User: My starting design is a nanobody against single-stranded DNA-binding protein from Trichomonascaceae. How does it sit?

Target: MLKTFARSFSSTSKRADLAKFTAIGRIGSDIEISTSKNNVQYVRYPLAVQTTKSETSWFNITVFDERAIDFMSQYLNRGSTVYVEADASMSNYTSTAGENRHSLQLVQSTISPIIYRNKREDVEGEANAEA

Nanobody: QVQLQESGGGLVQAGGSLRLSCATSTHISSFIWMAWFRQAPGKEREFVAVLIIRTGLTDYANSVKNRFTISRDNAKNTVYLQMNSLKPEDTAVYYCAAWGGRFSSSPGPFTPNWGQGTQVTVSS

A model of the two together, with the target as the first chain:
Amino acid sequence: MLKTFARSFSSTSKRADLAKFTAIGRIGSDIEISTSKNNVQYVRYPLAVQTTKSETSWFNITVFDERAIDFMSQYLNRGSTVYVEADASMSNYTSTAGENRHSLQLVQSTISPIIYRNKREDVEGEANAEA
Amino acid sequence: QVQLQESGGGLVQAGGSLRLSCATSTHISSFIWMAWFRQAPGKEREFVAVLIIRTGLTDYANSVKNRFTISRDNAKNTVYLQMNSLKPEDTAVYYCAAWGGRFSSSPGPFTPNWGQGTQVTVSS
């Protein structure tokens, strides 16, 4: 039993690959909850990341975790600075012209707020971001 | 209960340097981020620098980029702020902050642990 258990722990024939995205950035839009046709709630938001002194990269982040959605919709707004972790993958499809196309998919696994204006504690007008 | 203690503040001439320290009562790996904020008299507390503990990512306020560096020493449970090329407008009380909870119910989801602050005064 111990040899079988130890051999299973070694995973000599099985390996889990990893593709992670991590960034500190600013939320680029208001947080809006969407619903898929299968009644799955989600949020998709742009994350602005300054990658050089003169260039900003924009990443679209998709959120399915209900606790994160509830938190983000109540407390975060455009301009909030956050640390994000996401699982990264490529979605592949063929265009009508027969060309292979690729889209980076980023599914949020972690969000940690750093600079924000508490949306629930702000009454009218103060929900505007000043990042 | 987490305790944060800043040290290293003082009076310095413009163009000079100081290093602030923030010692924590718990291992810093228990936090998601540690950061420095500052508050000048009559102004709101403002962000200075952040360190993401697990990844080592850092970010800085534009006003201090390339002059200030946040770093850590895990063995000492301490985060540092190296401040170079100091200007009179850097004069403030500097606070250490640490946040380890992703979703806290009280007193609010974003209430970090704060230190008591250390005064930095930059003279002309």
């Amino acid at each position: 039993m111990l040899k079988t258990f130890a051999r299973s722990f070694s995973s000599t024939s099985k390996r889990a690959d990893l593709a992670k995205f991590t960034a500190i950035g600013r939320i680029g839009s208001d947080i809006e909850i969407s619903t898929s046709k299968n009644n799955v709630q989600y949020v998709r938001y742009p994350l602005a990341v300054q990658t050089t002194k003169s260039e900003t990269s924009w990443f679209n982040i998709t959120v399915f975790d209900e606790r994160a959605i509830d938190f983000m919709s109540q407390y975060l707004n455009r301009g909030s600075t956050v640390y994000v972790e996401a699982d990264a993958s490529m979605s592949n499809y063929t265009s009508t012209a027969g060309e292979n196309r690729h889209s980076l998919q980023l599914v949020q696994s972690t969000i940690s707020p750093i600079i924000y204006r508490n949306k629930r504690e702000d009454v009218e007008g103060e929900a505007n971001a000043e990042a | 209960q987490v305790q944060l203690q800043e040290s290293g503040g003082g009076l310095v001439q413009a163009g000079g340097s100081l290093r602030l320290s923030c010692a924590t009562s718990t291992h810093i790996s228990s936090f998601i981020w540690m950061a420095w904020f500052r508050q000048a008299p009559g102004k709101e507390r403002e962000f200075v620098a952040v360190l993401i503990i697990r990844t080592g990512l850092t970010d800085y306020a534009n006003s201090v980029k390339n002059r200030f560096t946040i770093s850590r020493d895990n063995a000492k449970n301490t985060v540092y702020l190296q401040m170079n090329s100091l200007k009179p407008e850097d004069t403030a009380v500097y606070y250490c902050a640490a946040w380890g909870g992703r979703f806290s119910s009280s007193p609010g989801p974003f209430t970090p642990n704060w230190g008591q602050g250390t005064q930095v005064t930059v003279s002309s």

Expert: The structures and binding effects here are model predictions, so experiments might show otherwise. Numbering is sequential along each chain, with no antibody scheme.

In the binder's CDR2 loop, I52 and L57 rest on target strand residues I24 and Y83, and R54 pairs with target E85. Binder W33, V50 and framework F47 cover target I114 and I115. In CDR3, F103, P109 and F110 gather around the target's helical F71.

User: I'm worried the binder replacement D59I might wreck binding. Should I be?

Expert: Yes, binding is predicted to worsen sharply. D59 in CDR2 lies against target I24, and the mutant has no reliable docked position. Isoleucine would seem a natural partner for I24, so that contact doesn't explain the loss.

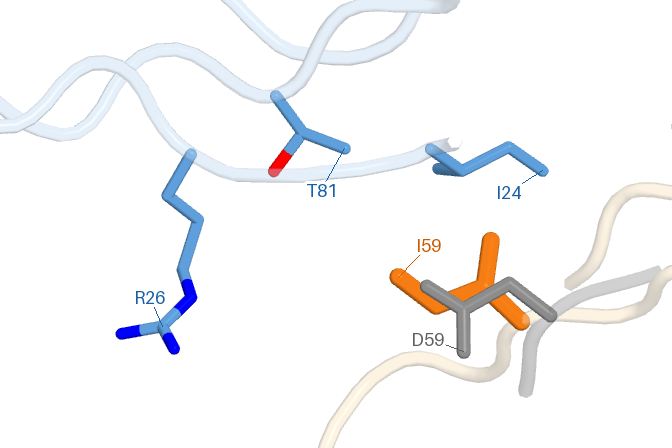
Binder replacement D59I, with the old side chain gray, the new one orange, and target I24, R26 and T81 blue. Only one of the repeated predictions is pictured each time, with dashes for its possible hydrogen bonds; the text follows the consensus of the predictions, so the two can differ.

User: Does I32L+V50I+F110R bind better or worse than the starting design?

Expert: Far worse, by prediction, with no convincing placement. Originally, binder I32 grazes target S112, V50 meets target I114, and F110 nestles among target F71, Y75, P113 and Y116. A charge in that largely nonpolar patch may be costly, but the three replacements aren't separated.

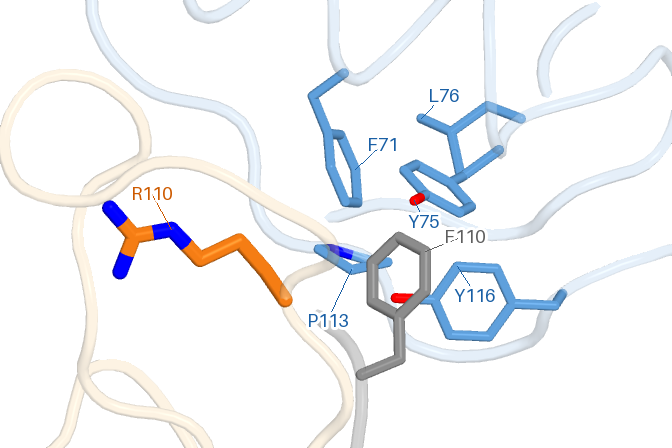
F110R beside target F71, Y75, P113 and Y116.

User: How would R102Y change engagement with the target?

Expert: It greatly weakens predicted engagement. R102 in CDR3 only brushes target D65, S109 and T110, yet the tyrosine mutant finds no dependable fit. Attraction to the acidic D65 might matter, though such light contacts leave the cause uncertain.

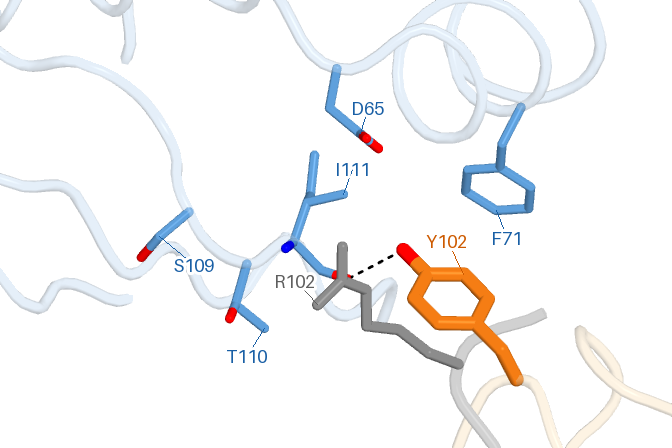
R102Y near target D65, S109 and T110.

User: Describe the change in predicted affinity from R54F.

Expert: Predicted affinity falls steeply. Phenylalanine cannot form the salt bridge that binder R54 makes with target E85, and no clear binding arrangement emerges.

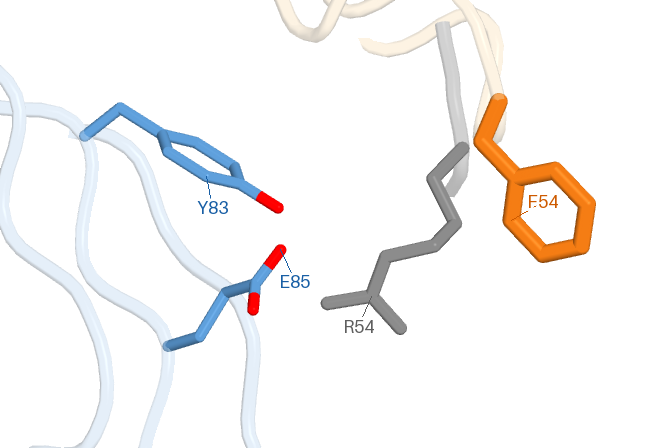
R54F with target Y83 and E85.

User: Gain, loss or no change from R54Y?

Expert: A large predicted loss, again without reliable docking. Tyrosine offers a hydroxyl but no positive charge. Both aromatic replacements suggest that the charge pairing with target E85 matters.

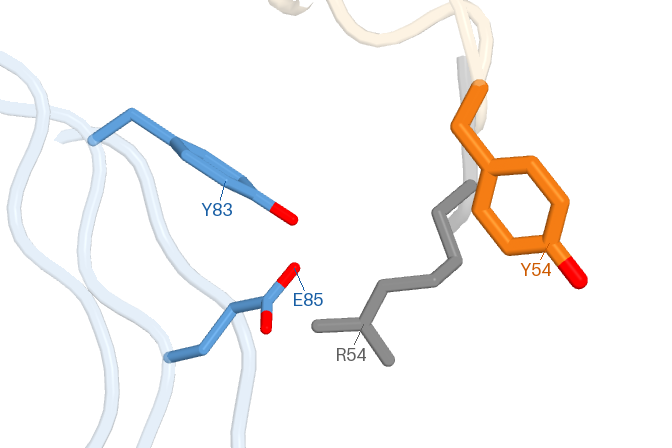
R54Y with target Y83 and E85.

User: Should I worry that F110L might ruin binding?

Expert: No, it is expected to enhance it. Leucine in this CDR3 position keeps the packing against target F71 and the backbone hydrogen bond to target Y116, while giving up the ring's packing against Y75, P113 and Y116. A smaller hydrophobic side chain may fit more comfortably despite touching less. This mutant becomes the working design.

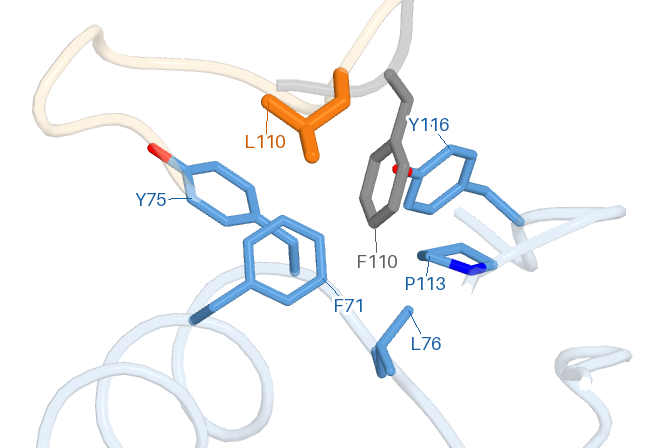
F110L among target F71, Y75, P113 and Y116.

User: Tell me whether I52V+W99S+F103Y binds better or worse than the working design.

Expert: Far better, as modelled. Binder V52 retains the contacts with target I24 and Y83. S99 only skims target S112, where tryptophan lay against both S112 and P113. Y103 keeps target A68, F71 and I111, adding contact with R67 and a hydrogen bond to D65.

In CDR1, I32 now packs against target S112 and W33 hydrogen-bonds to it, perhaps because removing W99's bulk makes room. No single replacement can take the credit, and all three enter the working design.

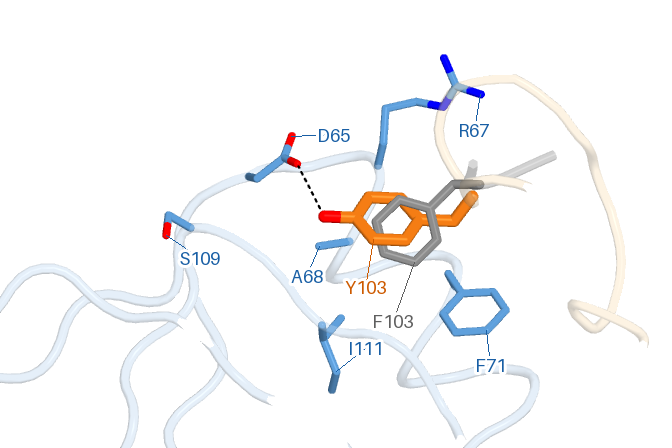
F103Y with target D65, R67, A68, F71 and I111.

User: What would S105Q do to engagement?

Expert: It leaves predicted engagement about unchanged. Neither side chain at this CDR3 position touches the target consistently. Binder Y103 loses its bond to target D65, and binder P109 its contact with target Y116, at little apparent cost. The working design keeps serine.

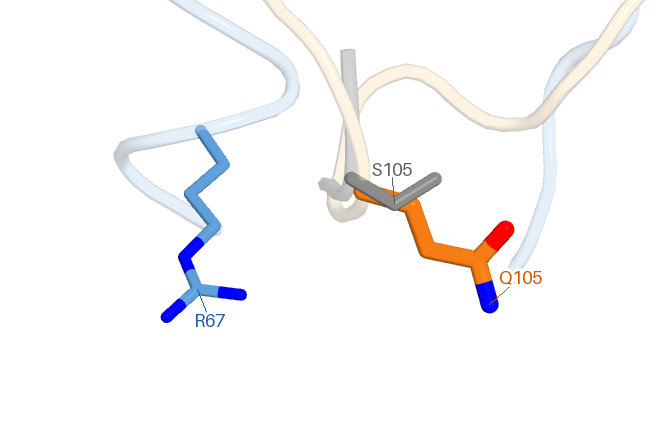
S105Q with target R67.

User: How does predicted affinity respond to Y103L?

Expert: It holds roughly steady. Leucine still lies against target R67, A68 and F71, but loses the I111 contact and the D65 hydrogen bond. This suggests that covering the helix matters more than that bond. Tyrosine stays.

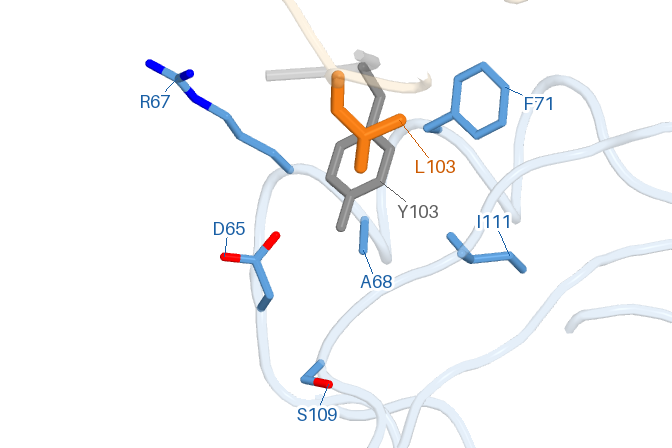
Y103L beside target D65, R67, A68 and F71.

User: Is W33H a gain, a loss or no change?

Expert: A large computed loss. Histidine preserves this CDR1 position's hydrogen bonds to target S112 and the P113 backbone, and still meets I114, but packs against S112 instead of P113. The binder shifts, its F37 leaving target I115 and its Y103 leaving target D65 and R67. Tryptophan's broader ring probably seats the binder in a way that hydrogen bonds alone cannot.

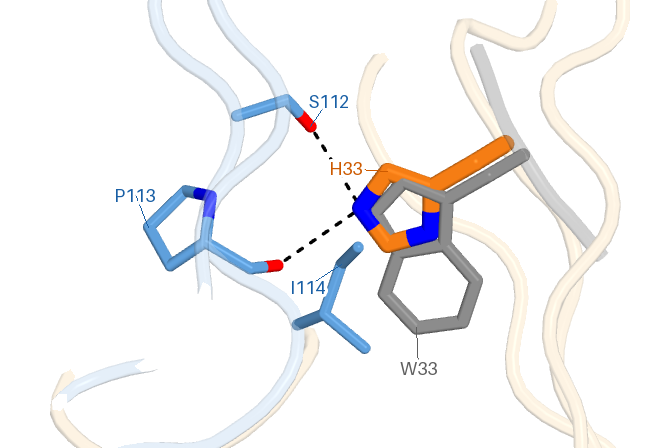
W33H against target S112, P113 and I114.

User: I'm worried about binding with W33N+L57V+Y103D. Should I be?

Expert: Yes, it is predicted to become much worse. Of tryptophan's contacts, binder N33 keeps only the bond to the target's P113 backbone. V57 loses leucine's hold on target T22, A23, I24 and Y83, and D103 makes no lasting contact.

The binder moves, bringing its F37 and F47 onto target Y116, while its L110 loses the backbone bond there. Shrinking three packing side chains together plausibly removes too much support.

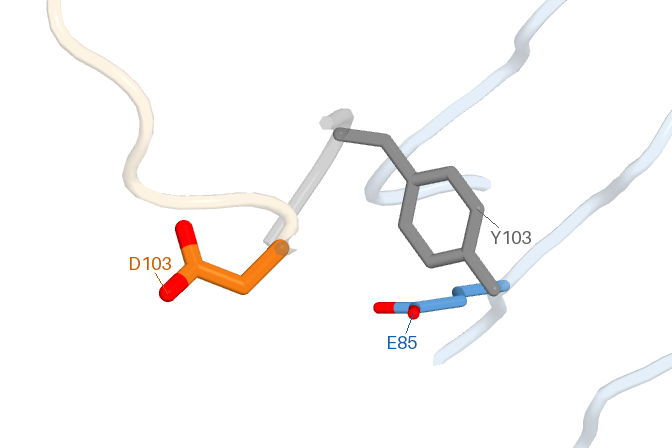
Y103D with target E85, the old binder overlaid on the new pose.

User: Does S99M leave binding better or worse than in the working design?

Expert: Better, by prediction. Methionine lightly touches target S112 and P113, whereas serine only skims S112. Binder L110 gains packing against target P113, while binder F37 loses target I115. The flexible nonpolar chain may help CDR3 settle, though its own contacts explain little. M99 joins the working design.

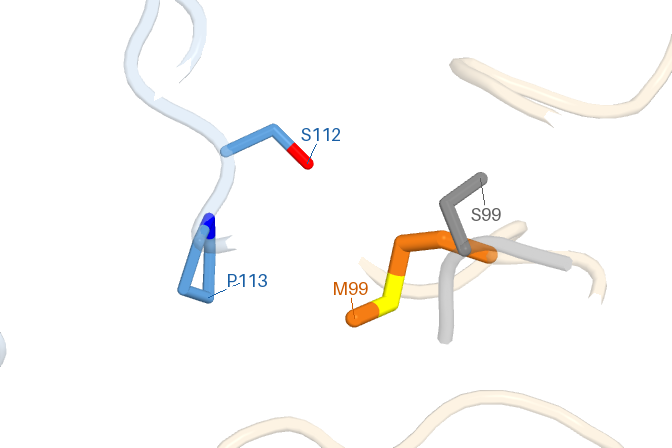
S99M beside target S112 and P113.

User: How would T55I alter engagement?

Expert: Modelled engagement stays about the same. Either side chain in this CDR2 position rests on target T22 and Y83, although binder L57 loses T22 in the mutant. Threonine's hydroxyl seems dispensable, but without a clear gain T55 stays.

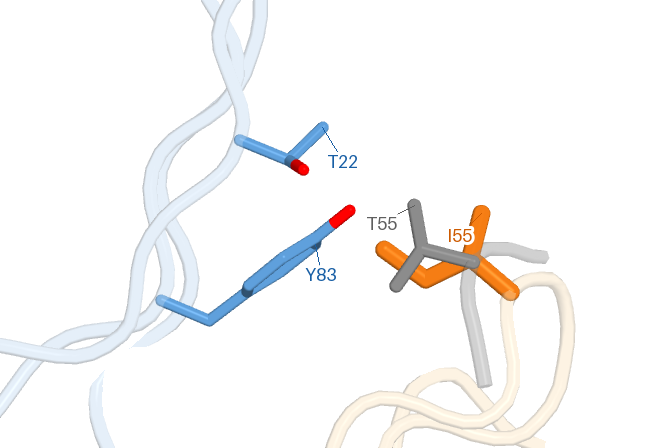
T55I with target T22 and Y83.

User: Describe what L57P does to predicted affinity.

Expert: Predicted affinity falls. Leucine spans target T22, A23, I24 and Y83, while proline reaches only I24. Binder T55 trades its contact with target T22 for a hydrogen bond to Y83, and binder Y103 loses its bond to target D65. Proline's short reach and constrained backbone probably suit this strand surface poorly.

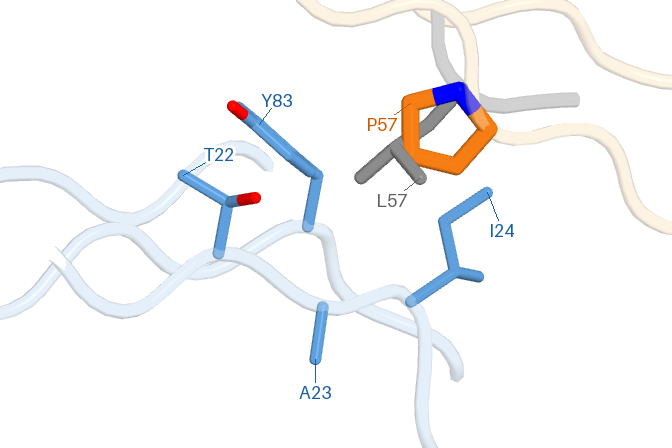
L57P against target T22, A23, I24 and Y83.

User: Gain, loss or no change from T55S+T58G+L110I?

Expert: A predicted loss. Binder S55 lets go of target T22 and Y83, while G58, like threonine before it, merely grazes target I24. I110 keeps target F71 and the backbone bond to Y116 but loses P113. Elsewhere, binder F37 gains target I115 and binder L57 loses target T22. Thinner packing in either loop could be responsible.

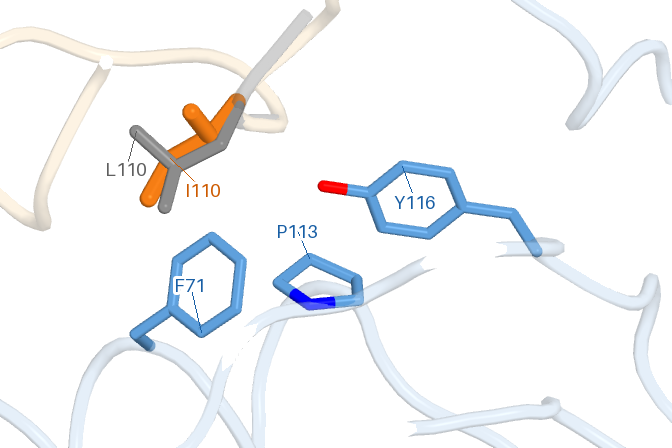
L110I among target F71, P113 and Y116.

User: Should I fear that I32Q+V52M+Y103D wrecks binding?

Expert: Yes, it is expected to worsen greatly, with no trustworthy placement. In the working design, I32 touches target Y83 and S112, V52 meets target I24 and Y83, and Y103 covers the helix and bonds to target D65. Aspartate might repel D65, glutamine adds polarity, and methionine may crowd its site, but their shares are unknown.

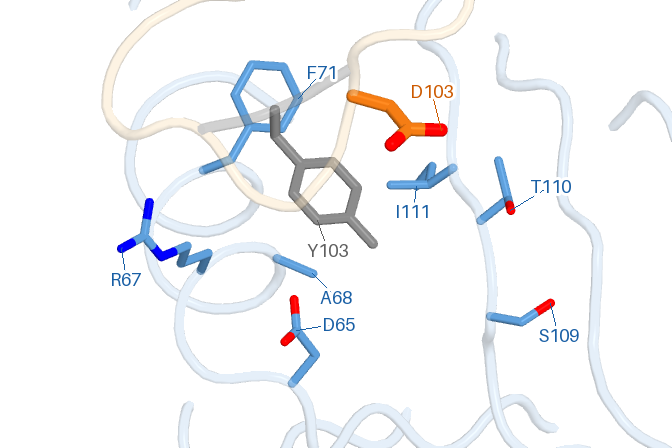
Y103D near target D65, R67, A68 and F71.

User: Is I32P+T58R+P109R better or worse than the working design?

Expert: Far worse in the prediction, and the binder shifts. Its P32 loses target Y83 and only brushes S112. R58 still grazes target I24, and R109 retains proline's partners, target Y75 and Y116. Adding one proline and removing another may reshape the loops, but the contacts don't single out a cause.

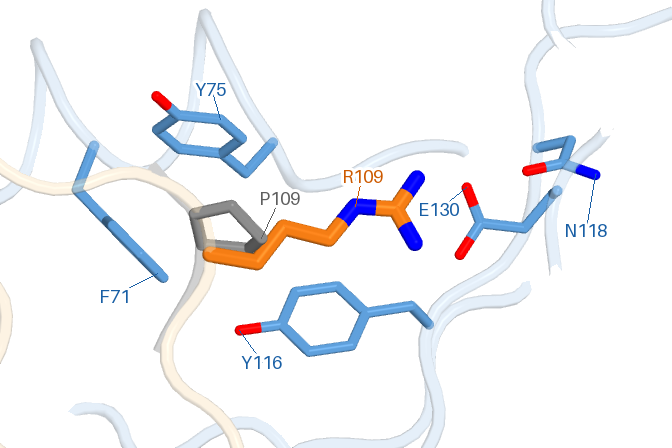
P109R with target F71, Y75 and Y116.

User: How would V52E change engagement?

Expert: It severely weakens predicted engagement, leaving no credible docked arrangement. Valine sits against target I24 and Y83, where glutamate would probably have to shed water without a positive partner to compensate.

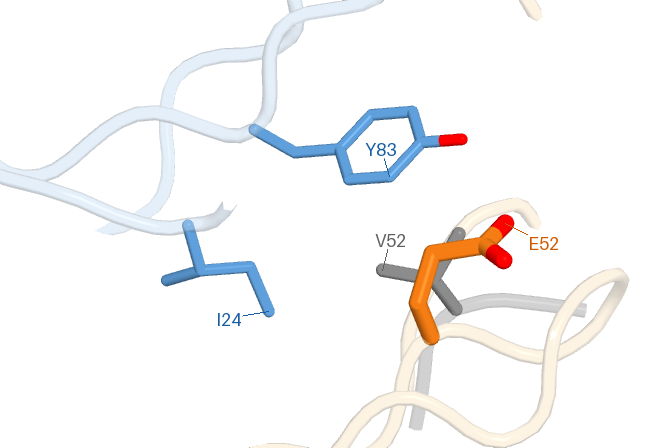
V52E beside target I24 and Y83.

User: Which design comes out best, and what does this target want?

Expert: The best carries I52V+W99M+F103Y+F110L. It is predicted to bind far better than the start, with a confidently modelled interface.

Final design: QVQLQESGGGLVQAGGSLRLSCATSTHISSFIWMAWFRQAPGKEREFVAVLVIRTGLTDYANSVKNRFTISRDNAKNTVYLQMNSLKPEDTAVYYCAAMGGRYSSSPGPLTPNWGQGTQVTVSS

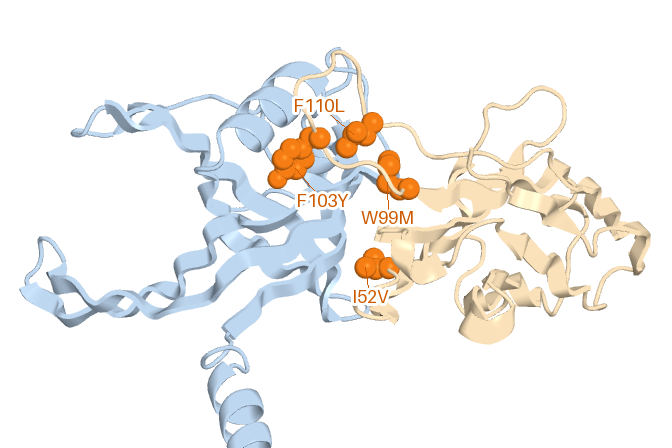
The final complex, with the target pale blue, the binder pale orange, and side chains that differ from the start as orange spheres.

Along the target's strands, the predictions favor binder W33 against target S112, P113 and I114, supported by nonpolar I32, F47 and V50. Over target I24 and Y83, they favor a compact hydrophobic residue at binder position 52 and leucine at 57, with threonine or isoleucine at 55. They also favor keeping binder R54 opposite target E85 and, for less clear reasons, binder D59 and R102.

In CDR3, they favor tyrosine or leucine at 103 and leucine at 110 around target F71, with methionine over serine at 99 and P109 retained against target Y75 and Y116. They disfavor a smaller ring at binder position 33, an acid at 52, aromatics at 54 and proline at 57. Charges at 103, 109 and 110 also look risky, though that evidence comes only from combined replacements.